# Tuning a minibinder against a Serinicoccus TY-Chap domain protein

The starting design is a 63-residue minibinder of three helices. It lays its second helix across the strands of its target, a TY-Chap N-terminal domain-containing protein from Serinicoccus, and reaches the loops around them. All structures and binding effects described here are computed predictions, not measurements.

Target sequence: MDDIAWTRTREELTAEIGALGDDESLLLAEPDPPGAIGRYVQVSRLGDDLLCECVSAAYADLSPEQTAALQRAGWSDPDRQPRGATSENHVFWGRVEDAAASAAMLVAALQALGTGIPDDGWTWQRVR

Starting binder sequence: MSRYEELERDFVESVKDVTSYTVFHAAANLFLIRAVRVGDEEEVEEAYEVVERAFEEFLERIR

In silico complex, binder last:
């Protein structure tokens, strides 16, 4: 049942990521909880690379089980970054020519977080 | 203008009217990642200071 909706979400993300110009990004976020950071993913085109991010427990209210599910899906462990690293988000580095792989990773993150299917209440924001 | 100076200007402009914790946080993290990739040590230190000032302004906006 939800397989069709997730497939549509993945296809929409593939198209949006494929349309990113250099230095553009796409933010996909649940509505904010009161006074706090919500659950989100973001993808940014940096030259020939795609930087994918998923919010981590350093910033949002994530359970250890959600963090473990993200890492099993292939997202980085923010605790193993060098000291002085700029972001404590989970990351995945994709390639511009393979937008579908990055889209699949963004969907896998949302599934690991248990957000449900993105809808009209979510932020879909494209910025330079 | 240097690549870092372009990134800083774009970040400050992108968050000046933001009232969402999520949107601010996502923009700030991305800016810091980009600054580390293109900036020298002094520019990276400036990037952290810029984020601090922008966050203080954000907090004042949502008070």
């Amino acid at each position: 049942m939800d397989d069709i909706a997730w497939t549509r979400t993945r296809e929409e993300l593939t198209a949006e990521i494929g349309a990113l110009g250099d230095d553009e990004s796409l933010l996909l976020a649940e509505p904010d909880p009161p006074g706090a950071i919500g659950r989100y993913v973001q993808v940014s085109r940096l030259g020939d690379d795609l930087l994918c991010e998923c919010v981590s427990a350093a910033y949002a209210d994530l359970s250890p089980e959600q963090t473990a599910a993200l890492q099993r899906a292939g997202w980085s462990d923010p605790d193993r970054q060098p000291r002085g690293a700029t972001s404590e988000n989970h990351v995945f580095w994709g390639r511009v020519e393979d937008a579908a792989a990055s889209a699949a990773m963004l969907v896998a993150a949302l599934q690991a977080l248990g957000t449900g299917i993105p809808d009209d209440g979510w932020t879909w924001q494209r910025v330079r | 203008m240097s690549r870092y100076e372009e990134l800083e200007r774009d970040f400050v402009e992108s968050v000046k009217d933001v009232t969402s914790y999520t949107v601010f946080h996502a923009a700030a993290n991305l800016f810091l990642i980009r600054a580390v990739r293109v900036g020298d040590e002094e520019e990276v230190e400036e990037a952290y200071e810029v984020v601090e000032r922008a966050f203080e302004e954000f907090l004042e906006r949502i008070r």

At the head of helix 2, binder S20, Y21 and T22 hydrogen-bond to target D32. Midway along, binder H25 nestles against target I37, Y40 and Y59, while binder V23 and A26 cover target L27. Farther on, binder L32 meets target T86, and binder I33 meets target L51. From helix 1, binder R3 forms a salt bridge with target D23.

## The strands and their flanking loops

Are the swaps R3->K and L30->S predicted to be good or bad for binding? Neither, so the starting design stays.

Lysine keeps the positive charge and the salt bridge to target D23. The small serine gives up leucine's contact with target S44 and only grazes target S25 and Q42, while binder R34 gains a hydrogen bond to that S25. Position 30 seems not to need a large side chain.

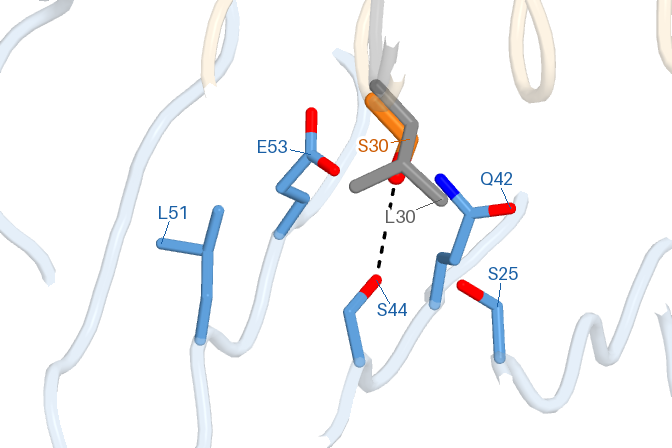
Binder L30->S near target S25, Q42 and S44, with the old side chain gray, the new one orange and target residues blue. The close-ups each come from a single predicted structure, whose polar contacts are dashed; the text counts only contacts that most of the models share.

Would ordering L7->A with Y21->R be expected to give you a better binder? Yes, a better one, and both swaps are carried forward.

Binder position 7 has no steady target contact before or after. At 21, arginine keeps the backbone hydrogen bond to target D32, leaves target I37 and adds a hydrogen bond to the backbone of target G35. A long, flexible donor plausibly suits this loop, though the credit cannot be divided between the swaps. Binder D10 also comes to rest against target R128.

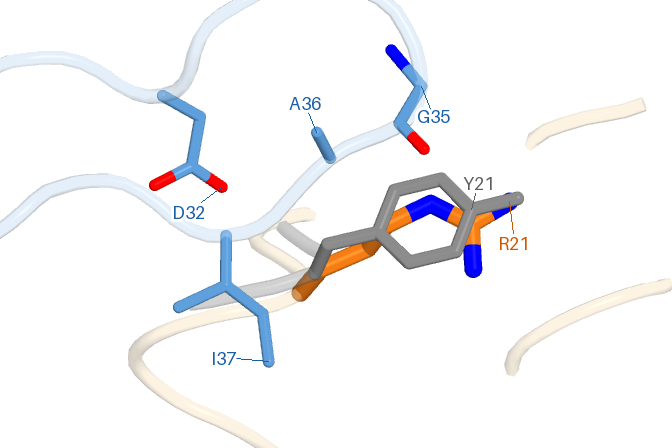
Binder Y21->R beside target D32, G35, A36 and I37.

Would R3->A with R34->E make the binder better? Probably not; the prediction looks far worse than for the best design so far.

Both binder arginines form salt bridges with target D23. Alanine cannot, and glutamate at 34 puts a negative charge next to that aspartate, although it does touch target L46. Turning attraction into repulsion is a likely source of the damage.

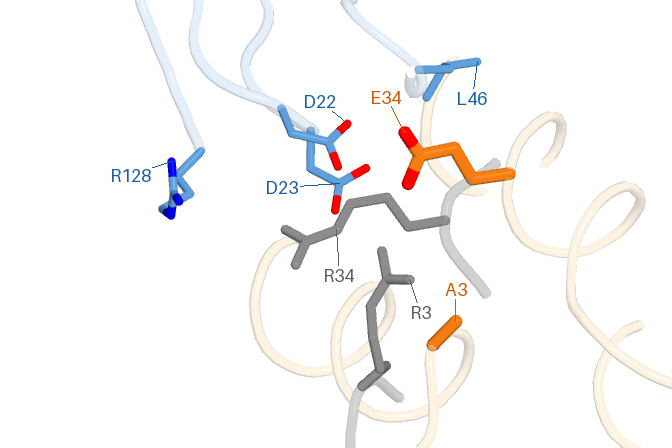
Binder R34->E and R3->A with target D22, D23, L46 and R128.

If you tried I33->L with E41->D, what would you anticipate for binding? A decline is predicted.

Leucine branches farther from the backbone than isoleucine does. Here it keeps target L51 but trades target L46 for T86. Binder position 41 has no steady target contact with either acid, and the contacts do not settle which swap is responsible.

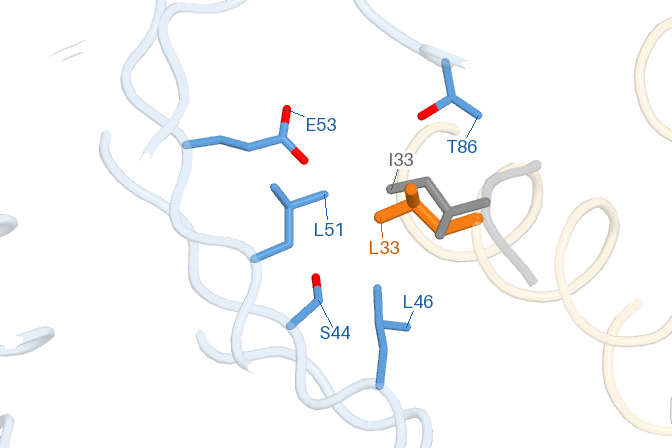
Binder I33->L among target S44, L46, L51, E53 and T86.

Do R3->A and L30->A confer improved recognition of the target? No; predicted recognition is about the same, and the mutant is set aside.

Binder position 3 loses its salt bridge to target D23, and alanine at 30 keeps target V127 but no longer reaches R128. A new salt bridge from binder R37 to target D22 may compensate. Since R3->A is tolerated here, R34->E looks the likelier cause of the earlier large drop.

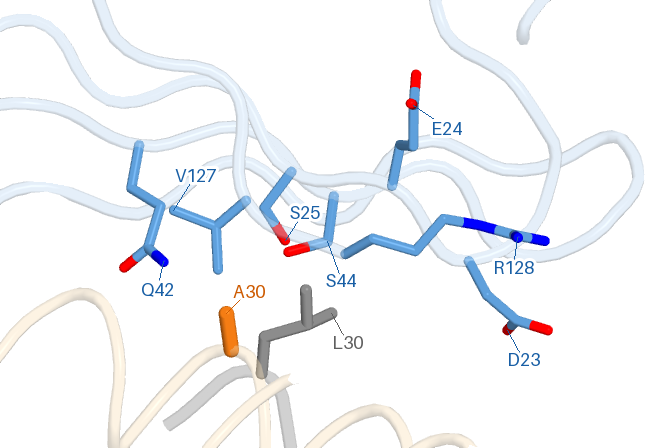
Binder L30->A near target S25, Q42, S44, V127 and R128.

Is L32->E with E41->N good or bad for predicted binding? Bad, compared with the best design so far.

Binder L32 leans on target T86, which glutamate hardly reaches. Threonine's methyl group probably favors a nonpolar neighbor over a carboxylate. Binder position 41 again makes no steady contact, but both mutants that alter it fare worse, so an indirect effect is possible.

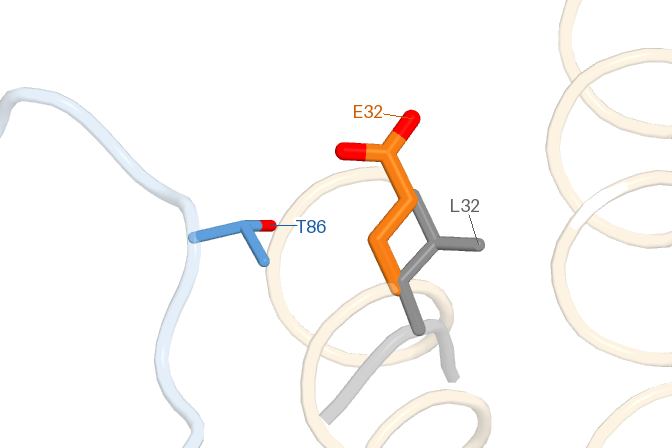
Binder L32->E next to target T86.

## Along the face of helix 2

Should you expect a better binder from ordering S20->H with A26->S? No, a far worse one is predicted.

Histidine still hydrogen-bonds to target D32 and adds a bond to target T123. Serine at 26 stays on target L27 and hydrogen-bonds to target Q42. Binder R21 loses its bond to target G35, but otherwise the contacts explain little. The bulkier histidine may fit poorly at the helix start, or a hydroxyl may be costly to bury against leucine.

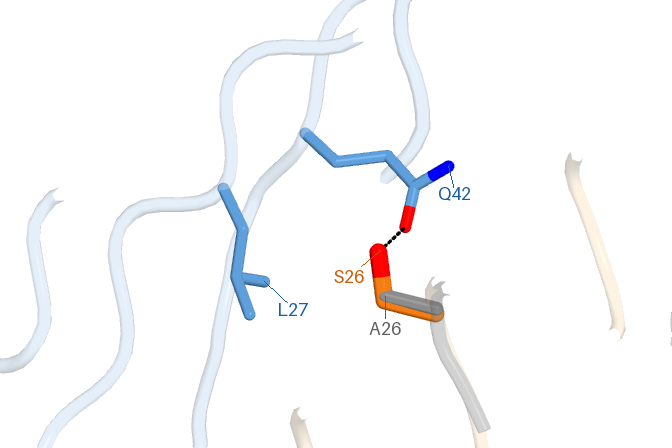
Binder A26->S beside target L27 and Q42.

Would H25->S with I33->L improve the binder? Probably not; it looks far worse in the prediction.

The ring of binder H25 lies against target I37, Y40 and Y59 and hydrogen-bonds to Y40. Serine retains only a faint touch on I37. Leucine at 33 shifts from target L46 to T86 as before. That swap earlier accompanied a smaller decline, which suggests that losing the ring matters.

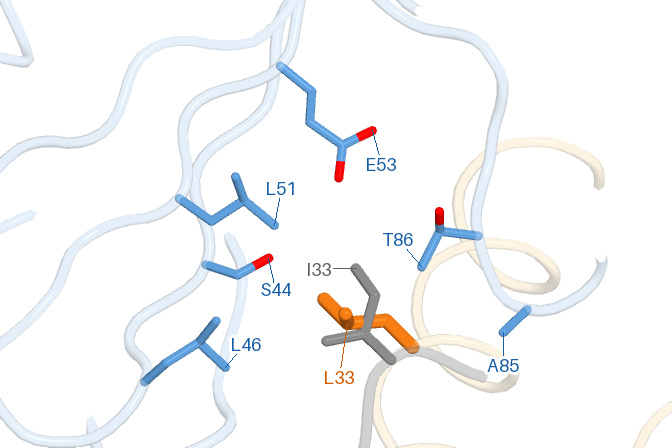
Binder I33->L with target S44, L46, L51, E53, A85 and T86.

## Helix 1 and the turn into helix 2

What would you anticipate from S14->V with A54->L? An improvement in predicted binding, making this mutant the best design so far.

Binder S14 only brushes target R128, whereas valine settles against target V127, a natural nonpolar pairing. Binder position 54, in helix 3, has no steady target contact, though leucine could improve packing within the binder. Either swap may contribute, and both are kept.

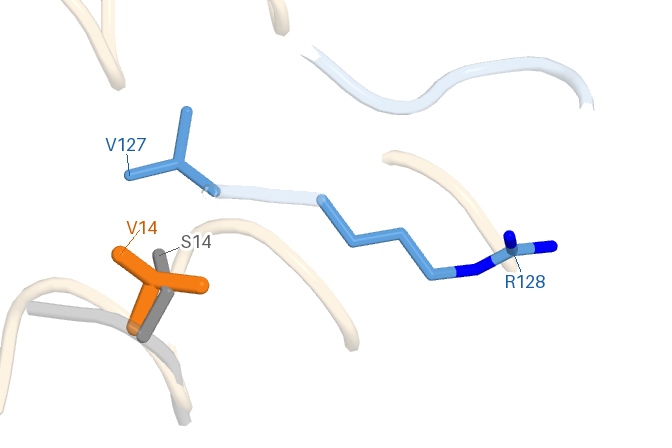
Binder S14->V near target V127 and R128.

Does D10->E with S20->D improve recognition of the target? No, computed recognition worsens sharply.

Glutamate at 10 preserves the contact and salt bridge with target R128. Aspartate at 20, however, replaces a hydrogen bond to target D32 with a close approach of negative charges, the more plausible culprit. Binder V14 also loses target V127, and binder R21 loses its bond to target G35.

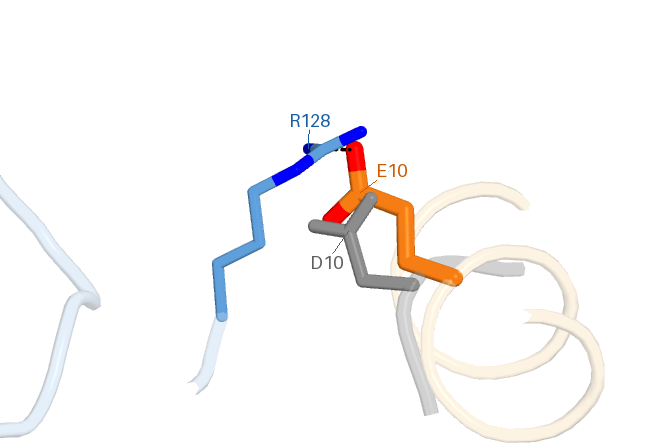
Binder D10->E beside target R128.

Are D10->Y and V23->G good or bad for binding? Bad, and by a wide predicted margin.

Tyrosine lies against target V127 and R128 but cannot form aspartate's salt bridge. Glycine removes the light contacts of binder V23 with target L27, T123 and Q125, and it tends to loosen helices. That could explain why nearby binder S20 loses its hydrogen bond to target D32, though neither swap is tested alone.

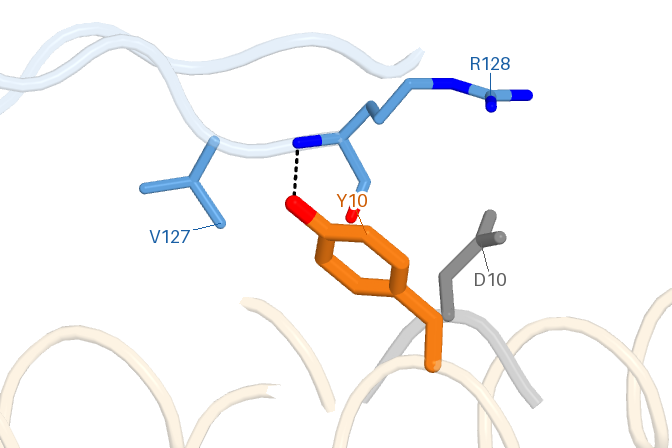
Binder D10->Y with target V127 and R128.

Would ordering R3->E with R21->Y give you a better binder than you have now? No, the prediction is a much worse one.

Glutamate at 3 forfeits the salt bridge to target D23. Tyrosine at 21 regains target I37 but gives up the hydrogen bond to target G35. Because alanine at 3 is tolerated in an earlier mutant, the missing bridge alone seems insufficient. The added negative charge, the loss of binder R21, or both may be responsible.

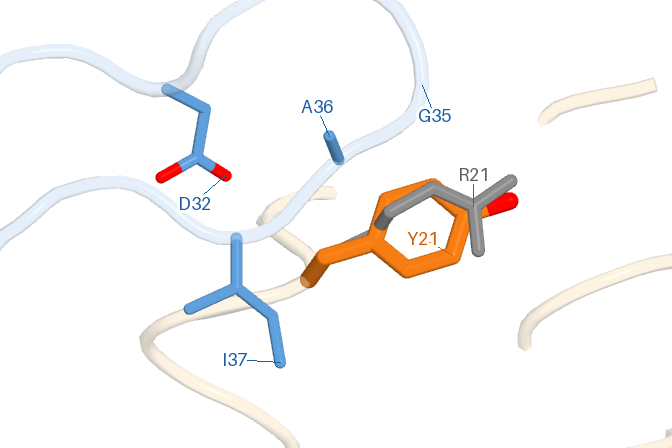
Binder R21->Y beside target D32, G35, A36 and I37.

## The rim and center of the site

Would L32->I with Y48->F make the binder better? Probably not; modelled binding looks worse.

Isoleucine maintains the contact with target T86. Phenylalanine lacks tyrosine's hydroxyl, and the hydrogen bond from binder position 48 to the backbone of target A85 disappears, as does one from binder N29 to target Q42. These losses may explain the decline, though the changed shape at 32 could contribute.

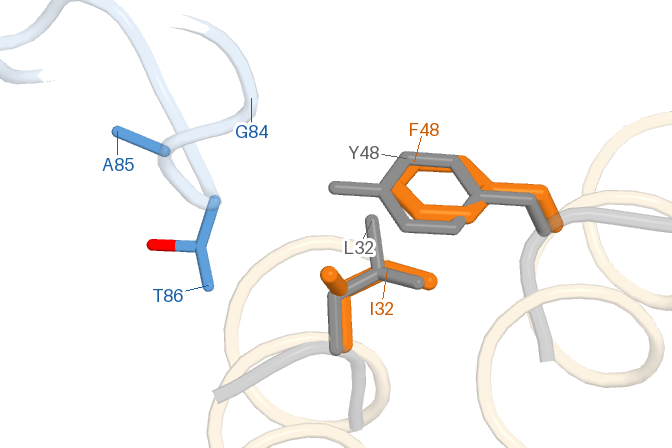
Binder Y48->F and L32->I near target G84, A85 and T86.

If you tried S20->A with R21->L, what outcome would you expect? A steep decline in predicted binding.

Alanine has no hydroxyl to offer target D32. Leucine keeps the backbone bond to that aspartate and touches target A36 and I37, but loses the hydrogen bond to target G35. Nonpolar contact appears to be a poor substitute for hydrogen bonding at this loop.

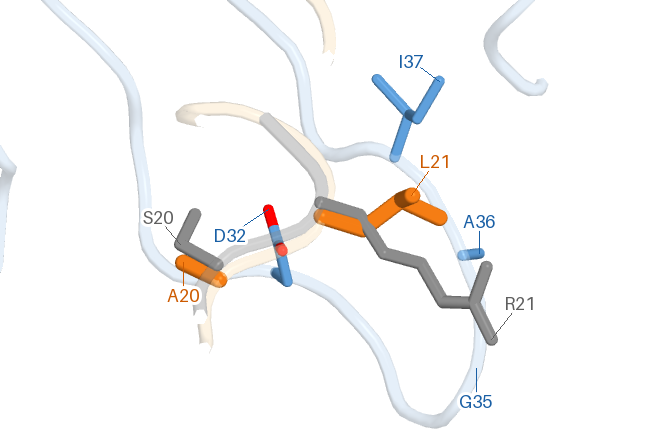
Binder R21->L and S20->A with target D32, G35, A36 and I37.

Do F11->I and I33->L confer better recognition of the target? Yes, predicted recognition improves, and both swaps are carried forward.

Binder F11 only skims target R128, and isoleucine is similarly light on V127 and R128. Leucine at 33 exchanges firm contact with target L46 and L51 for glancing contact with S44, L51, E53 and T86. Neither change explains the gain directly. Elsewhere, binder T22, V23 and A26 settle onto target G38, T123 and Y40 respectively, while binder R21 loses its bond to target G35, hinting that helix 2 reseats. Since I33->L also appears in two poorer mutants, its effect may depend on its surroundings, or F11->I may supply the benefit.

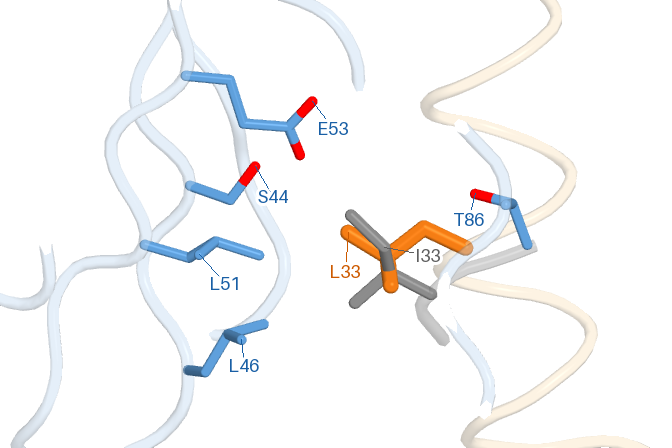
Binder I33->L near target S44, L46, L51, E53 and T86.

Is D10->R with H25->V good or bad for binding? Very bad, by the prediction, so the best design so far stands.

Arginine at 10 still touches target R128 but brings a like charge toward it. Valine at 25 keeps target I37 and Y59 yet loses both the contact and the hydrogen bond with target Y40. Both mutants that replace binder H25 lose this tyrosine and fall far, though each carries another swap.

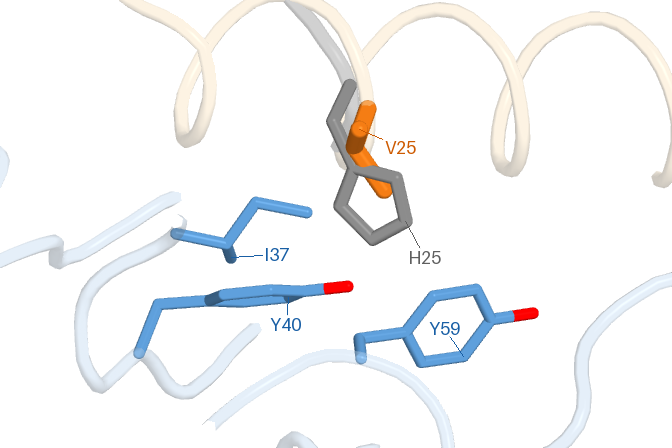
Binder H25->V among target I37, Y40 and Y59.

## The whole interface

The best design overall carries L7->A, F11->I, S14->V, Y21->R, I33->L and A54->L. It is predicted to bind far better than the start, with a confidently modelled interface.

Final binder sequence: MSRYEEAERDIVEVVKDVTSRTVFHAAANLFLLRAVRVGDEEEVEEAYEVVERLFEEFLERIR

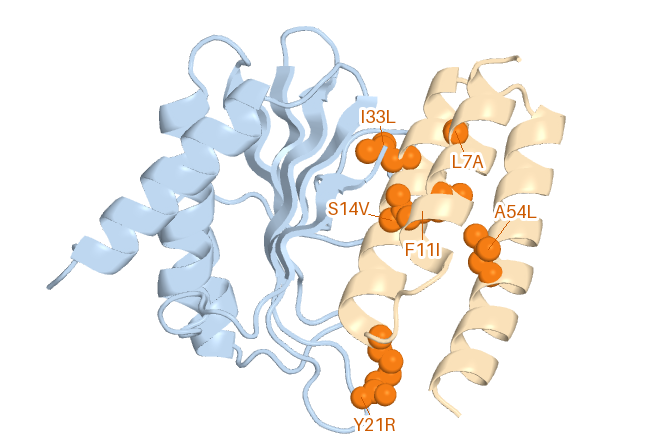
The final complex, with the target pale blue, the binder pale orange and side chains that differ from the start as orange spheres.

Because the swaps come in pairs, the preferences of single positions are inferences. The predictions favor a helix anchored at target D32 by small hydrogen-bonding side chains, binder S20 and T22, with arginine at 21. They favor histidine at binder position 25 to pair with target Y40, and compact nonpolar residues at 23 and 26 over target L27.

Around that core, they favor binder valine at 14 against target V127, aspartate at 10 by target R128, leucine at 32 on target T86, and tyrosine retained at 48. Binder positions 3 and 30 tolerate smaller side chains, and the choice at 33 may depend on context. The designs to avoid put acids near target D23 or D32, strip the hydrogen-bonding side chains from binder positions 20, 21 or 25, or place glycine in the binding helix.